A binder at this site had to cover nonpolar side chains on neighbouring helices and strands while accommodating the charged and amide groups scattered among them, which are costly to take out of water without a partner. The target was an ABM domain-containing protein from Pseudomonadota, and the binder was a 116-residue nanobody (VHH). All structures and outcomes here were computed, and none was tested at the bench.

Target sequence: MTLKLIAEDFIQPEHLNAVLPLYQELVEKTRSESGCIAYDLYHDHKQKGHFVFIEEWMSREALDLHVQSEHFQRLVPLIDQYQIQAGRFTHLHRFEVLLSNKE

Starting nanobody: QLQLVESGGGLVQAGGSLRLSCTASGSTIMMGWFRQGPGKEREFVAYINVKDGTAYYADSVKGRFTISRDNAKNTLYLQMNSLKSEDTAVYYCAARDFERYRYAVWGKGTRVTVSS

Modelled complex:
């Protein structure tokens, strides 16, 4: 059973130039993980510094490997220094599908 | 709910040493230290992977600071040597819990003042 996740970061707007290369490397290296189905980063054009990751992983074990990866362990603390507040993290598998475009 | 309690801050002369501690109330996967100096922005100091003990340091502290932990006490340490006035800051412990969620838990901070 795949895992679907939404993660939100709230970055100090004055540090976007410093954080964007860190996000770029994080996304690129994460997408190379064999257990990563999707890892997409979005910037809220209505709220500067509000970022959303939409992620899908093959399994819980794949997510565990991601968190232990060199790129996660190195880059996430560097990004965290620019956070305005704690981020938000939502496991979509906590929610049952109500409506779907497939059967 | 993961809670972090820092201790060990204080006033120290330049060139001196200080050891900070941070005790976590539950399981962690990553722990680290950040700091915010007067009129400055928060910056990364050091981080340790709880599972394998691999440590990472900001360039400004490499060779002077050592991060370590005591797994039995669930306690993180920062040994700070050769302190400089630029190290004056509130030092915050941060940790991520076993659930490996995106957000970190932060302590209230402990103040370090380095006098010249």
């Amino acid at each position: 059973m795949t895992l679907k996740l939404i993660a939100e970061d709230f970055i100090q707007p004055e540090h976007l130039n410093a954080v964007l290369p860190l996000y770029q490397e994080l996304v690129e290296k994460t997408r190379s993980e064999s257990g990563c189905i999707a890892y997409d980063l979005y910037h809220d054009h209505k709220q500067k510094g509000h970022f959303v990751f939409i992620e899908e992983w093959m399994s819980r074990e794949a997510l565990d490997l991601h968190v232990q990866s060199e790129h996660f362990q190195r880059l996430v603390p560097l990004i965290d220094q620019y956070q305005i507040q704690a981020g938000r993290f939502t496991h979509l598998h906590r929610f049952e599908v109500l409506l779907s475009n497939k059967e | 709910q993961l809670q972090l309690v820092e201790s060990g801050g204080g006033l120290v002369q330049a060139g001196g040493s200080l050891r900070l501690s941070c005790t976590a109330s539950g399981s962690t996967i990553m722990m680290g230290w950040f700091r915010q100096g007067p009129g400055k922005e928060r910056e990364f100091v050091a981080y340790i992977n709880v599972k394998d003990g691999t440590a990472y340091y900001a360039d400004s502290v490499k060779g002077r600071f050592t991060i370590s932990r005591d797994n039995a006490k669930n306690t993180l340490y920062l040994q700070m040597n050769s302190l400089k006035s630029e190290d004056t800051a509130v030092y915050y412990c941060a940790a991520r819990d076993f659930e490996r969620y995106r957000y970190a838990v932060w302590g209230k901070g402990t103040r370090v003042t380095v006098s010249s």

Residues were numbered sequentially along each chain, without an antibody numbering scheme. Each round made substitutions in the template, meaning the best design up to that point, and was judged against it.

Round 1 changed binder Phe98 to Tyr, and predicted target affinity was higher than for the starting template. The phenylalanine had only grazed target Arg60, whereas the tyrosine lay against target Asp64, and binder Tyr103 gained a contact with target Ala7. A ring tipped with a hydroxyl probably suited this polar stretch of helix better. Tyr98 was carried forward.

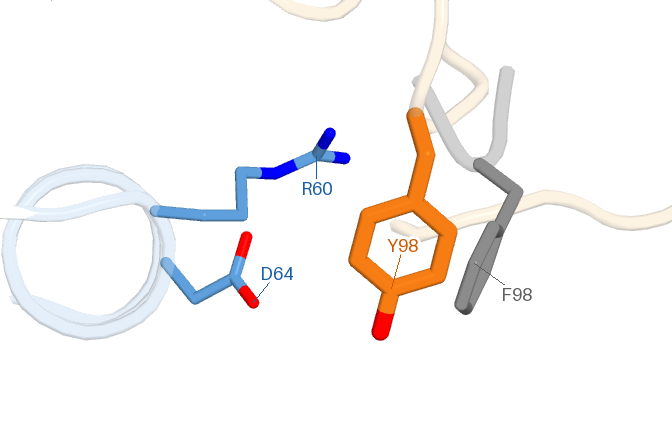
Phe98 to Tyr beside target Arg60 and Asp64, with the old side chain in gray, the new one in orange and target residues in blue. Each close-up shows one of several predicted models, with close polar atoms joined by dashes; the text follows the consensus of the predictions, so the two can differ.

In round 2, the variant with Met30 to Gln and Asp52 to Asn showed improved binding in the prediction. Met30 had rested on target Phe72, Gln73 and Pro77. Glutamine gave up Phe72 but added hydrogen bonds to the backbone and side chain of Gln73, which methionine had not made. Residue 52 had no steady target contact in either form, so Gln30 was the likelier contributor, although the pair was not separated. Both entered the template.

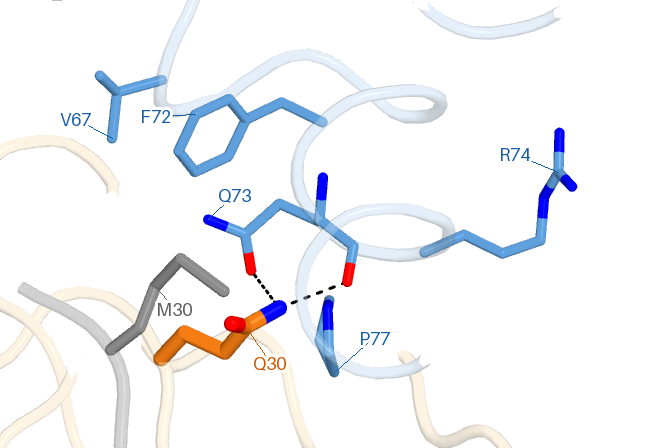
Met30 to Gln, with target Val67, Phe72, Gln73, Arg74 and Pro77.

Round 3 combined Gln30 to Met with Glu99 to Asp, and binding was expected to be far weaker than the template's. Methionine returned to target Phe72 at the expense of the hydrogen bonds to Gln73, while residue 99 only brushed the target before and after. Binder Arg42 and Tyr98 also lost hydrogen bonds, to the backbone of target Asp80 and to Gln68 respectively. This fitted a preference for Gln30, but Asp99 may have shared the blame.

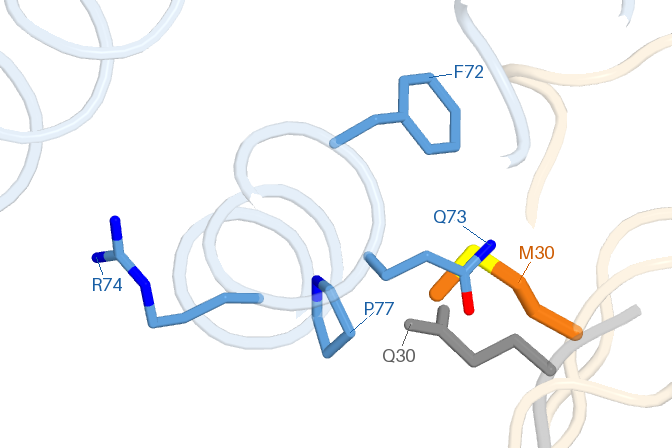
Gln30 to Met against target Phe72, Gln73, Arg74 and Pro77.

Round 4 changed Ile29 to Leu, with predicted affinity similar to the template's. Both side chains leaned on target Val67, suggesting that this hydrophobic contact tolerated either branching pattern. The template kept Ile29.

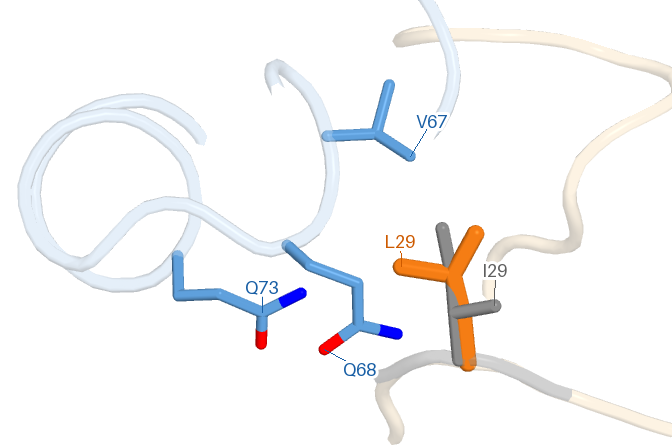
Ile29 to Leu near target Val67, Gln68 and Gln73.

The round 5 variant, Asn49 to Pro with Tyr56 to Ser, showed greatly reduced modelled binding. Proline stayed against target Gln73 but lacked the asparagine's hydrogen bond to it, and the short serine lost the tyrosine's contact with target Arg74. Either loss could have mattered, as could proline's restriction of the binder backbone.

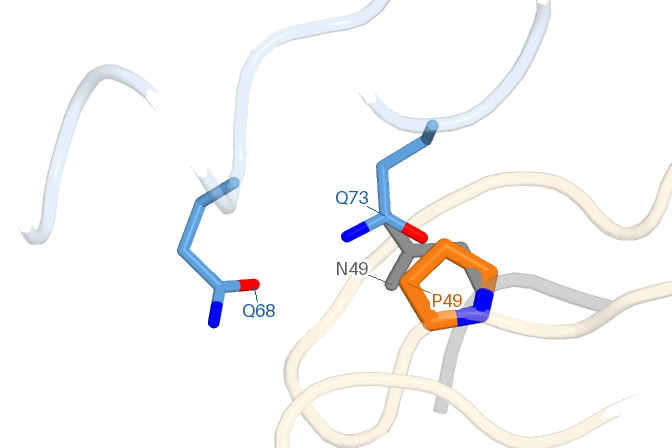
Asn49 to Pro, with target Gln68 and Gln73.

For Gln30 to Met with Tyr98 to Phe, in round 6, expected binding was much weaker than the template's. Residue 30 again lost its hydrogen bonds to target Gln73. In the template, Tyr98 had lain along target Asp64, Val67 and Gln68 and hydrogen-bonded to Gln68, whereas phenylalanine turned to the nonpolar Leu63, Val67 and Phe89. This variant was the starting design plus Asn52, so Asn52 alone could not reproduce the earlier gains. How the loss divided between the two reversions remained unknown.

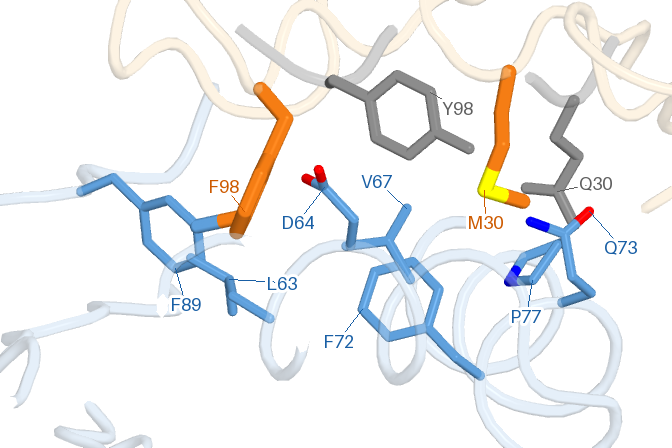
Tyr98 to Phe and Gln30 to Met, with target residues including Leu63, Asp64, Val67, Gln73 and Phe89.

Round 7 paired Tyr56 to Ala with Arg102 to Leu, and predicted affinity was far lower than the template's. Arg102 had formed a salt bridge with target Asp9 while lying against Phe53 and Phe72, but leucine reached only Ala7. Ala56 also let go of target Arg74. Each substitution removed contacts, so neither could be singled out.

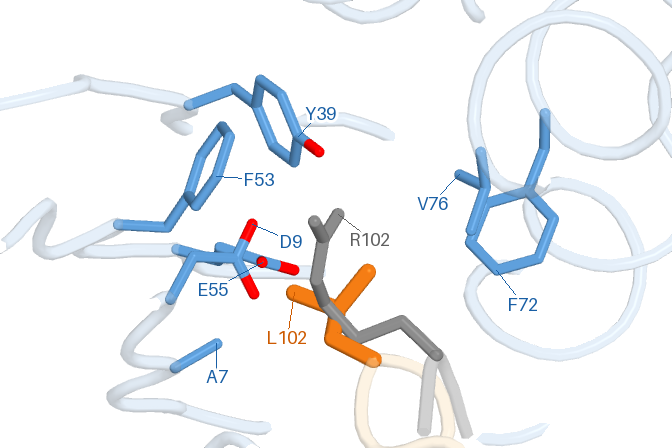
Arg102 to Leu, with target residues including Ala7, Asp9, Phe53 and Phe72.

In round 8, Arg102 to Ser on its own showed sharply reduced predicted binding. Serine touched target Phe89, with no salt bridge to Asp9 and no contact with Phe53 or Phe72, and binder Tyr98 lost its hydrogen bond to target Gln68. Arginine probably suited this spot because it could lie against aromatic rings and still deliver a positive charge to the aspartate, a combination neither serine nor leucine offered.

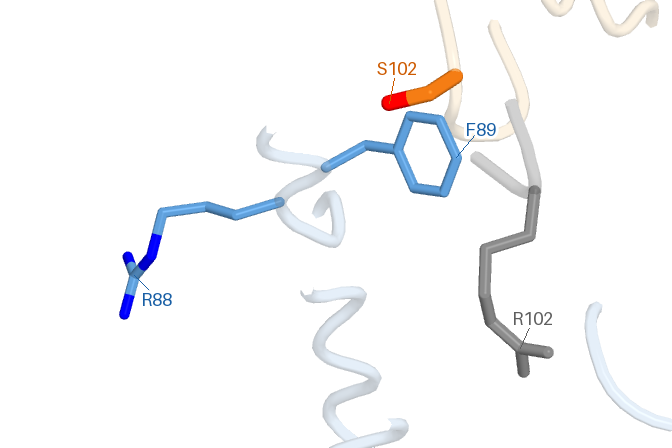
Arg102 to Ser near target Arg88 and Phe89, with the old binder laid onto the new pose.

Round 9 changed Arg96 to Gly, for which binding was expected to be far weaker than the template's. The arginine had sat against target Phe72 and formed a salt bridge with Asp80. The glycine variant could not be placed reliably on the target, so its contacts could not be read. Loss of the side chain and a more flexible loop were both plausible causes.

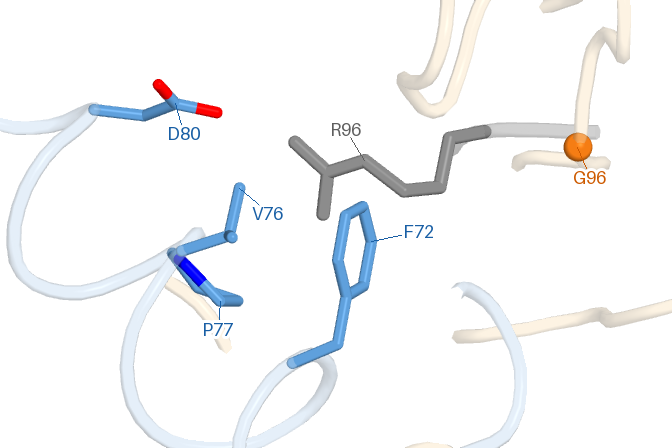
Arg96 to Gly, with target Phe72, Val76, Pro77 and Asp80.

In round 10, Arg96 to Leu gave much lower predicted affinity than the template. Leucine kept target Phe72 and reached Pro77 but could not pair with Asp80. The binder shifted, pulling its Ile29 off target Val67 and its Gln30 off Pro77 and the Gln73 backbone. Together with the glycine result, this suggested that nonpolar contact was no replacement for arginine's charge and reach.

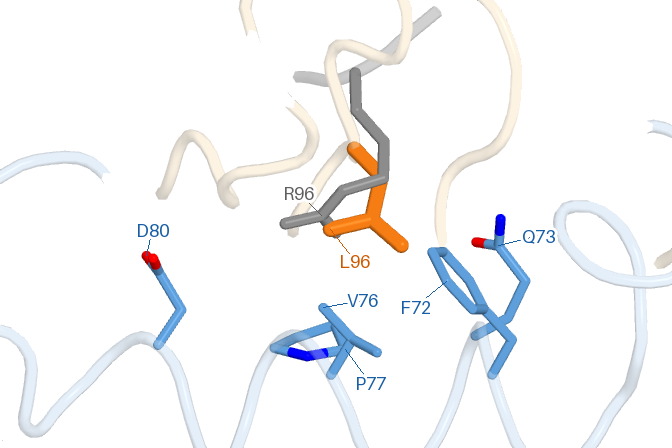
Arg96 to Leu beside target Phe72, Gln73, Val76, Pro77 and Asp80.

The round 11 variant, Asn49 to Leu with Tyr103 to Val, showed greatly reduced computed binding. Tyr103 had spread over target Ala7, Gly87, Arg88 and Phe89, hydrogen-bonding to Asp9 and to the backbone of Glu8 and Arg88. Valine touched only Arg88 and Phe89 and made none of those bonds. Leu49 stayed on target Gln73 without the asparagine's hydrogen bond. The damage looked broader at residue 103, but its share was not isolated.

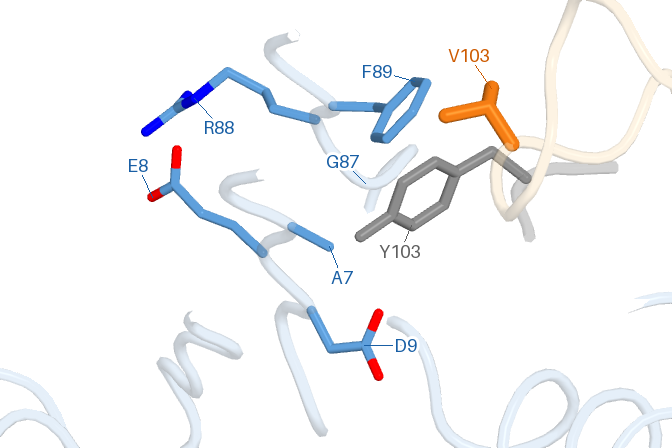
Tyr103 to Val among target Ala7, Glu8, Asp9, Gly87, Arg88 and Phe89.

For Tyr101 to Lys, in round 12, binding was expected to be weaker than the template's. The tyrosine had filled a pocket lined by target Leu5, Leu63, Val67, Phe72 and Phe89, with hydrogen bonds to Glu55 and His66. Lysine retained only Leu63, Val67 and Phe89 and formed no salt bridge with Glu55. Its aliphatic stem may have partly stood in for the ring, which would explain a milder loss than those at residues 96 and 102.

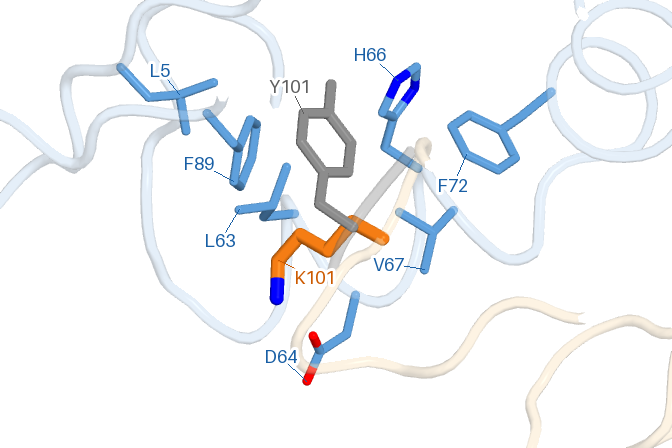
Tyr101 to Lys, with target residues including Leu5, Leu63, His66, Val67, Phe72 and Phe89.

Round 13 combined Tyr47 to Leu with Ala104 to Ser, and predicted affinity fell far below the template's. Leucine still met target Pro77, and serine hydrogen-bonded to target Asp80, which alanine had hardly reached. However, binder Phe34 lost its contact with Asp80, and binder Arg42 lost its hydrogen bond to that residue's backbone. The new bonds may have displaced better interactions, or residue 47 may have needed a ring.

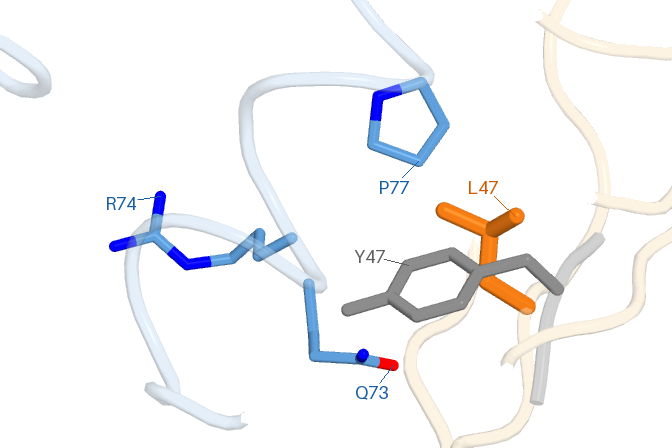
Tyr47 to Leu near target Gln73, Arg74 and Pro77.

In round 14, the Tyr47 to Phe variant showed improved predicted binding. Both rings rested on target Pro77. Nearby, binder Tyr56 gained a contact with target Gln73 as binder Asn49 lost its hydrogen bond to it. These small exchanges did not clearly explain the gain, though a ring without a hydroxyl may have been easier to bury against proline. Phe47 joined the template.

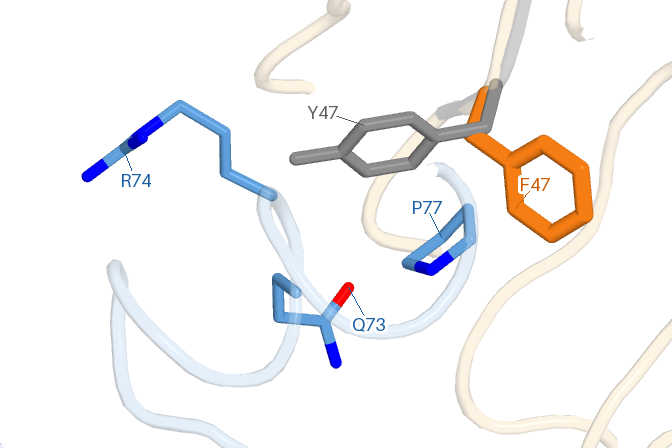
Tyr47 to Phe near target Gln73, Arg74 and Pro77.

Round 15 changed Gln30 to Tyr, and expected binding was far weaker than the new template's. Tyrosine kept target Pro77 and hydrogen-bonded to Asp80, but gave up the bonds to Gln73. The binder moved, its Phe44 leaving target Pro77 and its Arg42 leaving the Asp80 backbone. The ring was probably too bulky here, and like methionine it failed to reproduce glutamine's pairing with Gln73.

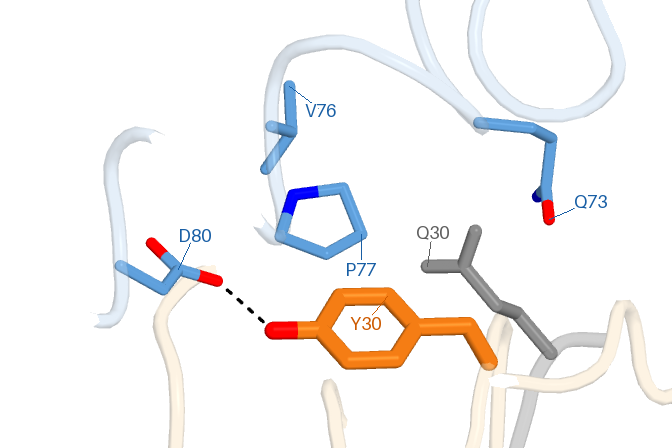
Gln30 to Tyr, with target Gln73, Val76, Pro77 and Asp80.

In round 16, Ile48 to Thr gave predicted affinity similar to the template's. Both residues merely skimmed target Gln73, so there was probably little at the interface to gain or lose. Ile48 was retained.

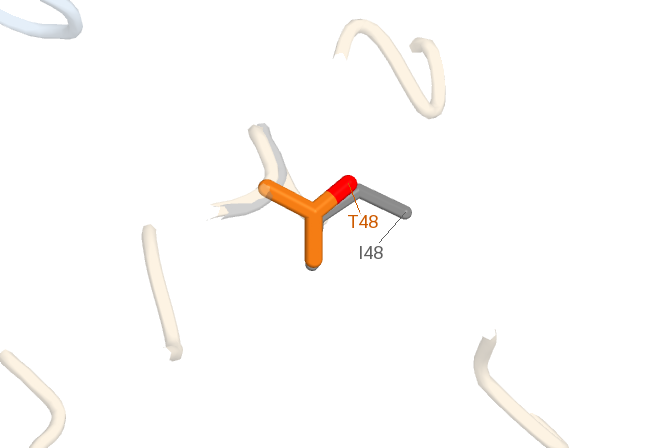
Ile48 to Thr, with no target residue close enough to be drawn.

The best design was the template from round 14, carrying Met30 to Gln, Tyr47 to Phe, Asp52 to Asn and Phe98 to Tyr. It was predicted to bind far better than the starting nanobody, and its interface was modelled with confidence.

Final nanobody: QLQLVESGGGLVQAGGSLRLSCTASGSTIQMGWFRQGPGKEREFVAFINVKNGTAYYADSVKGRFTISRDNAKNTLYLQMNSLKSEDTAVYYCAARDYERYRYAVWGKGTRVTVSS

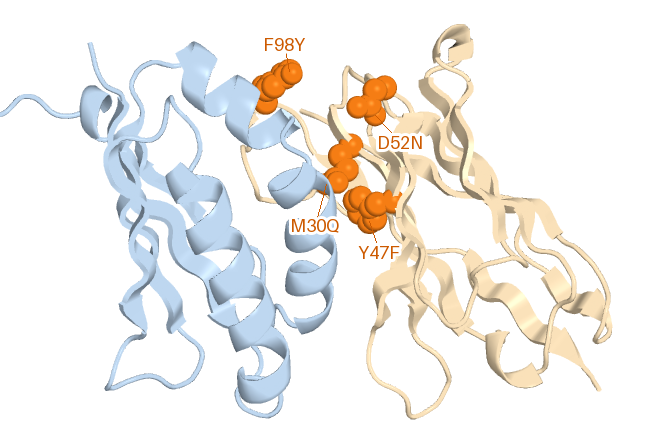
The final complex, with the target in pale blue, the binder in pale orange and the side chains that differ from the start as orange spheres.

Overall, the predictions favored side chains that combined close contact with a matched polar group. The clearest cases were binder Arg96 and Arg102, which paired with target Asp80 and Asp9 while lying against phenylalanines. Tyrosine was preferred at binder position 98, along target Asp64 and Gln68, and at 101, in the pocket holding target Glu55 and His66. Position 30 did best with a glutamine bonded to target Gln73, whereas position 47, over target Pro77, did best with a plain phenyl ring. Binder Asn49, Tyr56 and Tyr103 looked worth keeping, although they were changed only in paired substitutions. Binder Phe34, Arg42 and Phe44 also contacted the target but were never varied, while positions 29 and 48 tolerated the substitutions tried.

The predictions argued against removing either arginine charge at 96 or 102, shrinking the interface aromatics, or putting a large ring at position 30. They also gave no net reward to variants that made new hydrogen bonds to target Asp80 while losing established contacts around it.